The target, Golgi-associated PDZ and coiled-coil motif-containing protein from Neoptera, possibly one domain of it: MATTTGVGFRWLDILEKEFDKACVELDTSLTELETEEPEVVFGARQKIATLSSCFAQLTHKALTIFQNSAKIEVQVTEKIVI

The starting design, a minibinder of 65 residues: PSREELKRKERRLRIELNRAMREIAEDFDRLGKEDTPGARRAQRAFERAAARARTLIRTLRGYLN

Predicted complex (target, then binder):
């Protein structure tokens, strides 16, 4: 069963939340601009969706890296009985 | 997944993410020279999101070498 590690998740969780908050603010601002610059807003939203997807995939890989590193260290350093 | 596999996937996603950030910045460049306050707010919100993405990339690179 996979459990969270304290070191890897805290900074990453904060970073993801701050990114999402900024994206929400961006979307709200783009909605306000839509009547003035509809073609730019449409294009930007498409690219922001791509940016958000890439960010999410990278955060998932970061979790994998940190979980694997913690497992390796525990297996090698902490369990002497094995 | 192996550490080398994770490095390759990270590099691919990093390139794609940097490309997306560049393209969005170009879109904001096209909002005109004398922006409205709304355009400035949108640009600032984008820069905050981009800063977070850059921090993620920089930190991951440090762990992956």
């Amino acid at each position: 069963m996979a459990t969270t590690t304290g070191v890897g998740f805290r900074w990453l969780d904060i970073l993801e939340k701050e990114f999402d908050k900024a994206c929400v603010e961006l979307d709200t601002s783009l909605t306000e601009l839509e009547t003035e610059e509809p073609e730019v807003v449409f294009g930007a939203r498409q690219k922001i969706a791509t940016l958000s997807s890439c960010f999410a995939q990278l955060t998932h890989k970061a979790l994998t890296i940190f979980q694997n590193s913690a497992k390796i260290e525990v297996q090698v350093t902490e369990k002497i009985v094995i | 997944p192996s550490r080398e596999e994770l490095k390759r996937k990270e590099r691919r996603l990093r390139i794609e993410l940097n490309r997306a950030m560049r393209e969005i910045a170009e879109d904001f460049d096209r909002l005109g020279k004398e922006d409205t306050p709304g355009a400035r707010r949108a640009q600032r919100a984008f820069e905050r999101a981009a800063a977070r993405a850059r921090t993620l990339i920089r930190t991951l690179r440090g762990y992956l070498n």

The site is a helical surface with a nonpolar stripe that includes target Leu15, Phe19, Leu26, Leu51, Phe55 and Leu58. The binder lays two helices along it. The first passes target Lys47 and Lys61, and the second passes target Glu18, Glu25 and Glu32.

All structures and changes in binding described here come from computation, not measurement. Each mutant is made from the working design, the best so far, and replaces it only if predicted to bind better.

## Leu13 to Phe

Leu13, in the binder's first helix, rests against target Gln57 and Leu58. Judged against the starting design, the Phe mutant's predicted hold is looser. The ring meets the same residues, so its extra bulk may be awkward to fit while reaching no new partner.

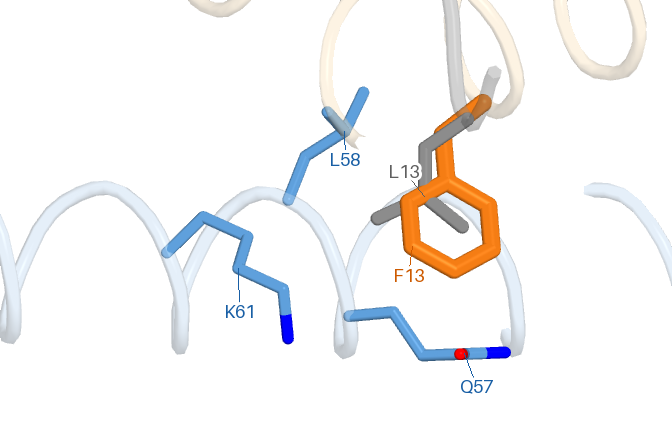
Binder Leu13 to Phe, with the old side chain in gray, the new one in orange, and target Gln57, Leu58 and Lys61 in blue. In every panel, a dashed line is a polar contact in that particular model; a bond that most other predictions lack is treated as absent in the text.

## Arg52 to Leu

In the second helix, binder Arg52 lies across target Leu15, Glu18 and Phe19 and forms a salt bridge with Glu18. The Leu mutant's computed affinity comes out behind the working design's. Leucine keeps these neighbors but loses the bridge, and a wholly nonpolar side chain may be poor company for the glutamate.

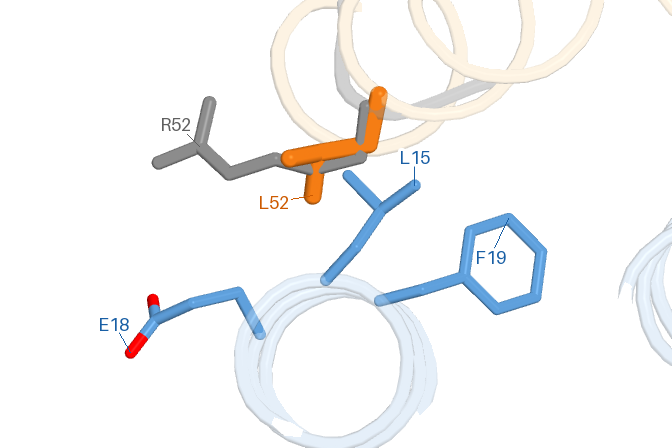
Binder Arg52 to Leu, with target Leu15, Glu18 and Phe19.

## Arg48 to Tyr

One turn away, binder Arg48 pairs with target Glu25. In the prediction, the Tyr mutant looks like a wash, and Arg48 stays. Tyrosine gives up the salt bridge and settles against target Ala22, so new packing may roughly offset the lost attraction.

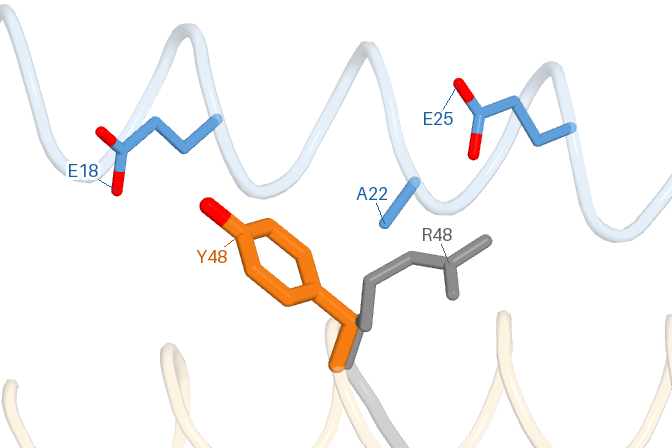
Binder Arg48 to Tyr, with target Glu18, Ala22 and Glu25.

## Arg52 to Gln

This substitution puts a neutral amide where binder Arg52 bridges to target Glu18 and touches Leu15 and Phe19. The mutant is predicted to stick about as tightly as before and is not adopted. Glutamine, like leucine, keeps the packing without the bridge, which suggests that polarity matters more here than charge.

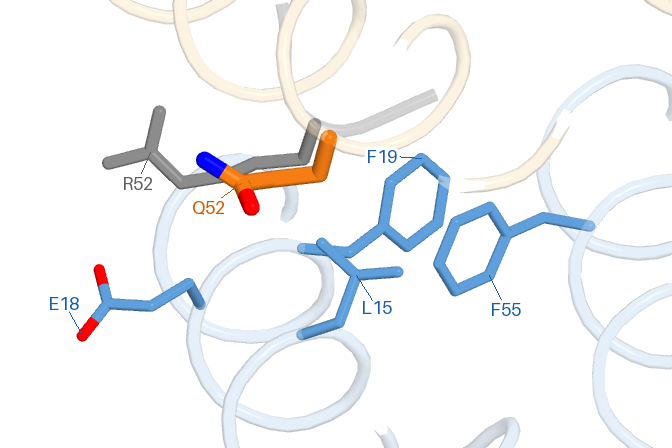
Binder Arg52 to Gln, with target Leu15, Glu18, Phe19 and Phe55.

## Gly38 to Ala

Gly38, in the binder's second helix, only grazes target Ser29 and Leu33. With alanine, the modelled hold is far firmer, and this mutant becomes the working design. The added methyl group rests on Leu33. It probably buries a little nonpolar surface while also steadying the helix, since alanine favors that conformation much more than glycine does.

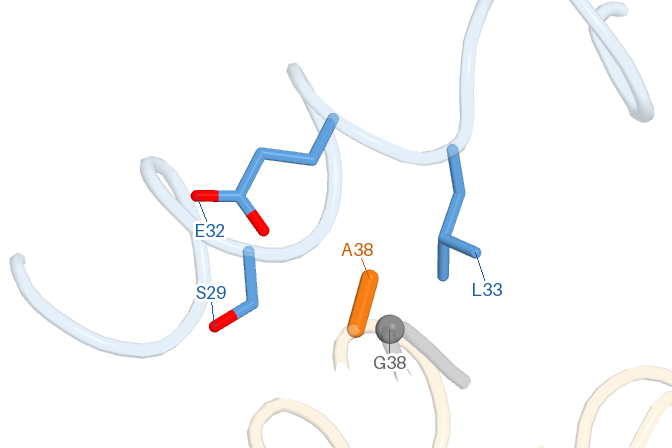
Binder Gly38 to Ala, with target Ser29, Glu32 and Leu33.

## Arg14 to Leu

Binder Arg14, in the first helix, makes only glancing contact with target Leu58. Set against the working design, the Leu mutant falls behind in predicted affinity. Leucine does pack against Leu58, and binder Leu13 and Tyr63 gain contact with target Cys54 and Ile65, respectively. However, binder Glu16 parts from target Cys54, and binder Leu17 from target Phe55. The rearrangement may cost more than it returns.

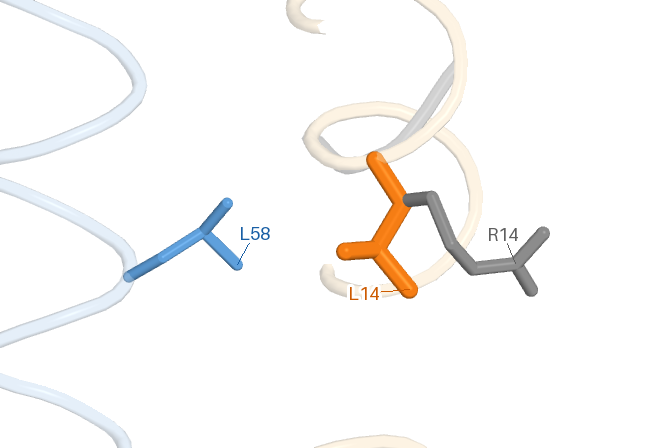
Binder Arg14 to Leu, with target Leu58.

## Ile24 to Glu

Ile24, in the binder's first helix, nestles among target Lys47, Ile48 and Leu51. The Glu mutant looks like a long step backward in predicted binding. It cannot be placed on the target with confidence, so its contacts are unknown. A likely cause is the cost of burying a carboxylate against nonpolar side chains, even with a lysine nearby.

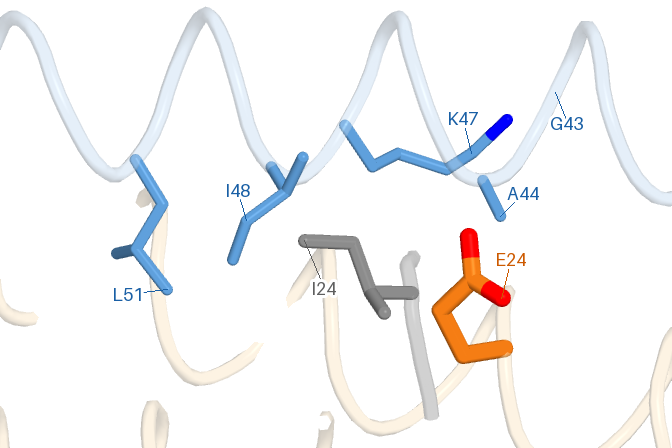
Binder Ile24 to Glu, with target Gly43, Ala44, Lys47, Ile48 and Leu51.

## Ala42 to Tyr

From the second helix, binder Ala42 lightly brushes target Leu26, Ser29 and Leu33. Tyrosine here is expected to make the binder stick far less tightly. It lies against those residues and target Leu30 and makes a backbone hydrogen bond with Ser29, but binder Phe28 loses its contacts with Leu26 and Leu30. The large ring appears to win its place by displacing existing packing.

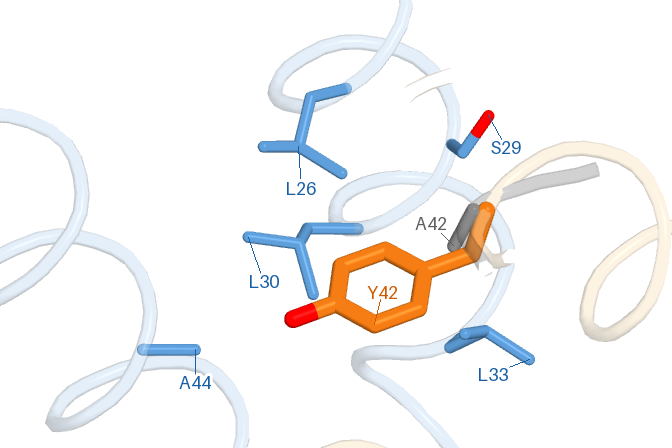
Binder Ala42 to Tyr, with target Leu26, Ser29, Leu30, Leu33 and Ala44.

## Ala38 to Tyr

The alanine carried forward at binder position 38 sits against target Leu33. With tyrosine in its place, the predicted hold is far looser. The ring reaches target Glu32 as well as Leu33, while binder Glu16 loses touch with target Cys54. Taken with glycine and alanine, this suggests a space that suits a methyl group but cannot comfortably take a ring.

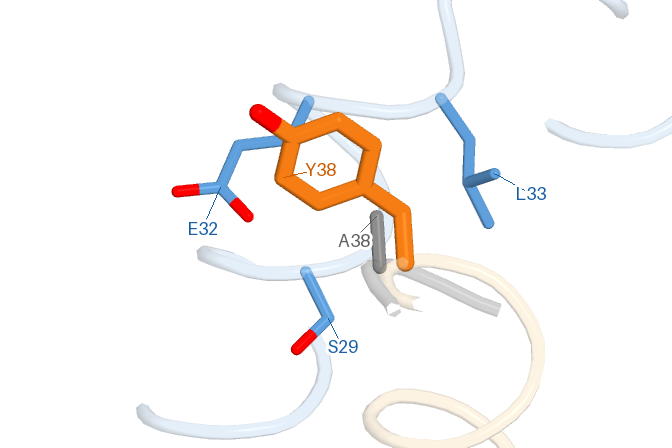
Binder Ala38 to Tyr, with target Ser29, Glu32 and Leu33.

## Leu60 to Val

Near the end of the second helix, binder Leu60 contacts target Leu58 and Ala62. The Val mutant's computed affinity comes out ahead, and Val60 joins Ala38 in the working design. Valine keeps the same partners, and binder Leu13 now reaches target Cys54. The shorter side chain may let the neighboring helix settle more closely.

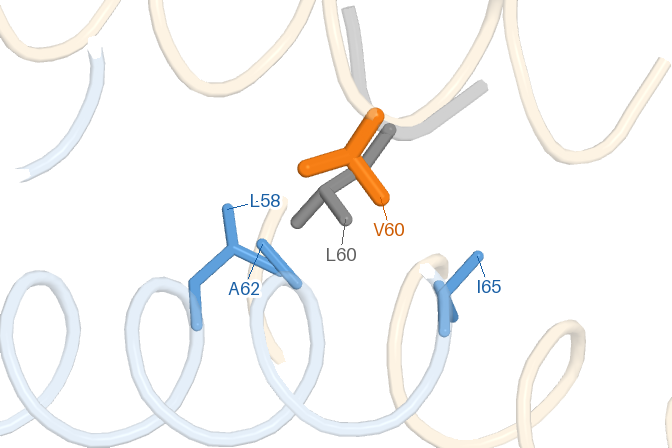
Binder Leu60 to Val, with target Leu58, Ala62 and Ile65.

## Leu13 to Val

Binder Leu13 now touches target Cys54, Gln57 and Leu58. As modelled, the Val mutant looks like a large setback. Valine keeps these partners and adds target Lys61, but binder Leu17 comes away from target Phe55. A short side chain branched near the backbone may disturb the packing a turn along the helix. The same exchange can thus have opposite effects at positions 13 and 60.

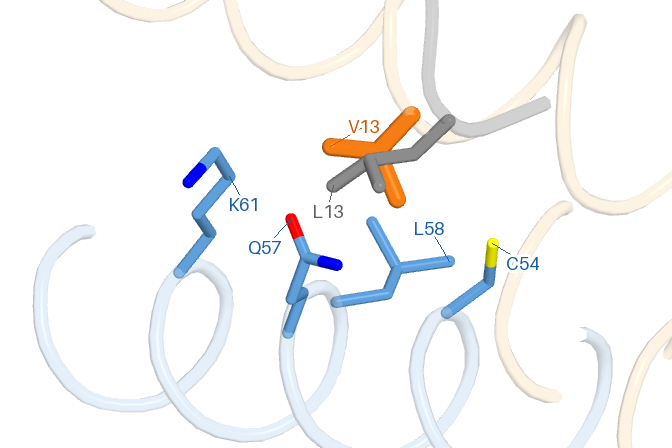
Binder Leu13 to Val, with target Cys54, Gln57, Leu58 and Lys61.

## Leu13 to Trp

Tryptophan brings a much larger side chain to the patch that binder Leu13 covers, target Cys54, Gln57 and Leu58. The substitution is predicted to make the binder stick less tightly. The indole touches Cys54, Gln57 and Lys61 but leaves Leu58, and binder Glu16 loses contact with Cys54. Since Phe, Val and Trp all trail leucine, shape seems to count here beyond nonpolar character alone.

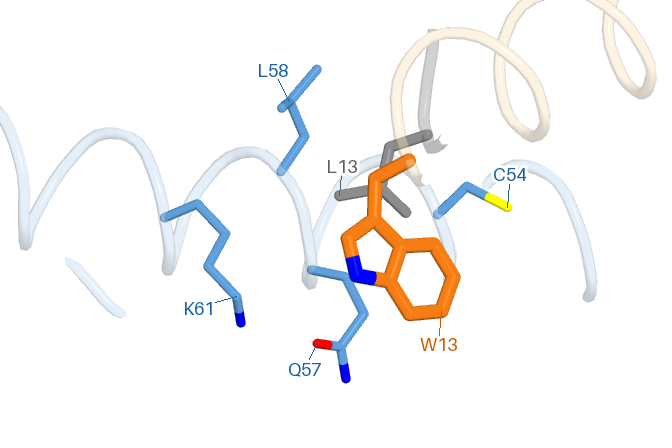
Binder Leu13 to Trp, with target Cys54, Gln57, Leu58 and Lys61.

## Thr59 to Pro

Thr59, in the binder's second helix, leans on target Trp11. Judged against the working design, the Pro mutant's computed hold is far looser. Proline finds no lasting contact with the target, and binder Val60 separates from target Leu58. Lacking the amide hydrogen that a helix needs for backbone hydrogen bonding, proline probably distorts this segment.

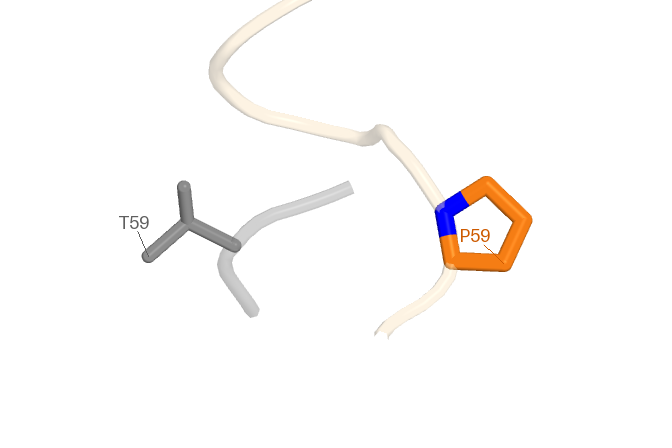
Binder Thr59 to Pro, with the old binder laid onto the new pose and no target residue near enough to be drawn.

## Asp27 to Ala

In the first helix, binder Asp27 lies against target Lys47 and forms a salt bridge with it. The Ala mutant's predicted affinity comes out far behind. Alanine loses the lysine and scarcely reaches target Val40 and Ala44. This charge pair appears important, and a methyl group offers little packing in exchange.

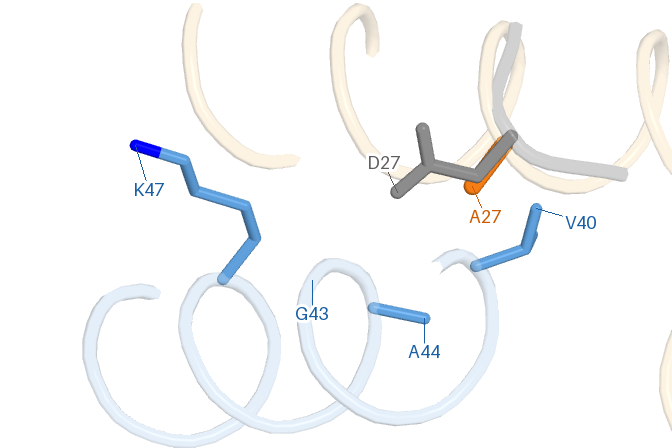
Binder Asp27 to Ala, with target Val40, Gly43, Ala44 and Lys47.

## Arg52 to Trp

Binder Arg52 still spans target Leu15, Glu18 and Phe19, with its charge paired to Glu18. The Trp mutant looks like a step backward in predicted binding. The indole covers the same residues without the salt bridge. Like the leucine and glutamine results, this fits a preference for a flexible side chain with a polar tip.

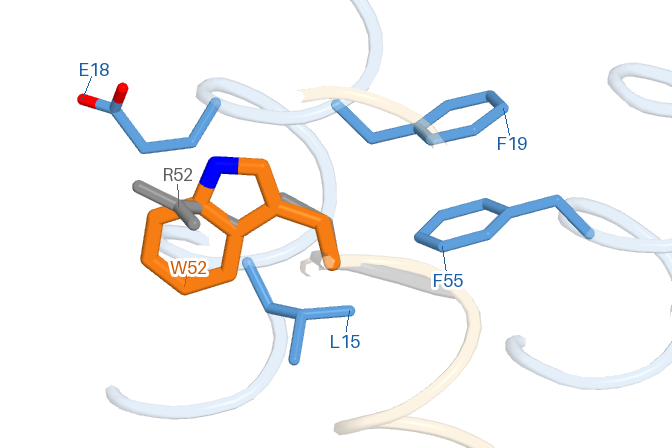
Binder Arg52 to Trp, with target Leu15, Glu18, Phe19 and Phe55.

## Phe28 to Leu

Phe28, in the binder's first helix, presses against target Leu26 and Leu30. Leucine is predicted to make the binder stick more tightly, and the substitution is kept. Leu28 retains only Leu26, but binder Leu31 gains contact with target Leu33 and Val41. Binder Asp27 trades its packing against target Lys47 for a hydrogen bond to the backbone of target Ala44, while keeping its salt bridge. The smaller side chain may allow its neighbors to seat better.

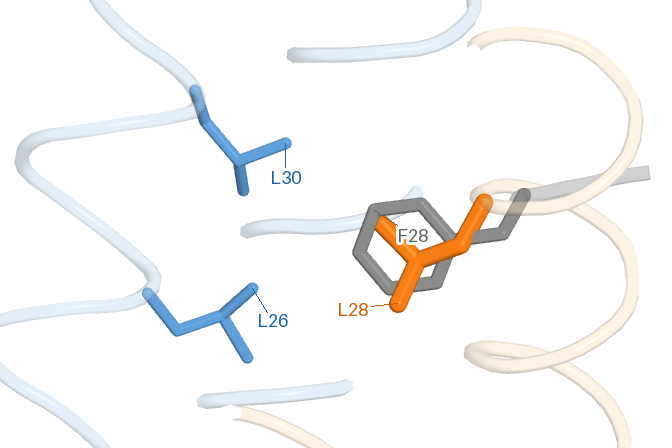
Binder Phe28 to Leu, with target Leu26 and Leu30.

## The resulting design

The best design of the series combines Gly38 to Ala, Leu60 to Val and Phe28 to Leu, and its predicted binding is far better than that of the start.

Its sequence: PSREELKRKERRLRIELNRAMREIAEDLDRLGKEDTPAARRAQRAFERAAARARTLIRTVRGYLN

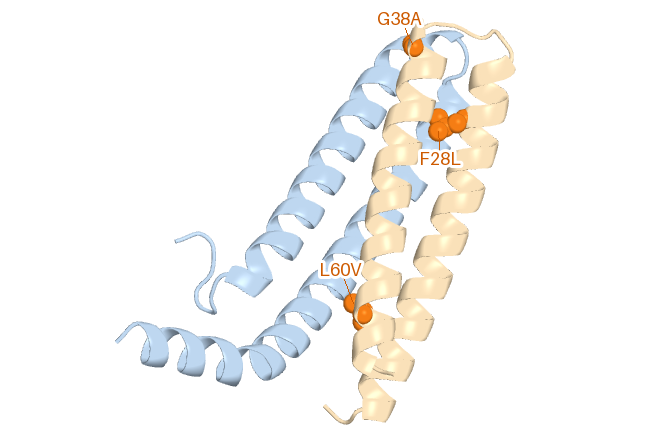
The whole final complex, with the target in pale blue, the binder in pale orange, and binder Leu28, Ala38 and Val60 as orange spheres.

The predictions favor a binder that covers the target's nonpolar stripe with closely fitted side chains. In the final complex, which is modelled with confidence, binder Leu13, Leu17 and Ile24 line the target from Lys47 to Leu58. On the second helix, binder Phe46, Ala49 and Leu56 meet target Leu26, Phe19 and Phe55, respectively, although no mutant tests them. Among the residues compared, the preference is for leucine at binder positions 13 and 28, isoleucine at 24, alanine at 38 and 42, and valine at 60.

Along the charged borders, the predictions favor aspartate at binder position 27, opposite target Lys47, and a flexible polar residue, Arg or Gln, at 52. Position 48 accepts Arg or Tyr, and position 14 fares better with Arg than Leu. They disfavor a negative charge at 24, proline in the helix at 59, largely nonpolar residues at 52, valine at 13, and aromatic rings at 13, 28, 38 and 42. On this surface, extra contact made by one side chain is a poor guide to predicted affinity unless its neighbors also stay well seated.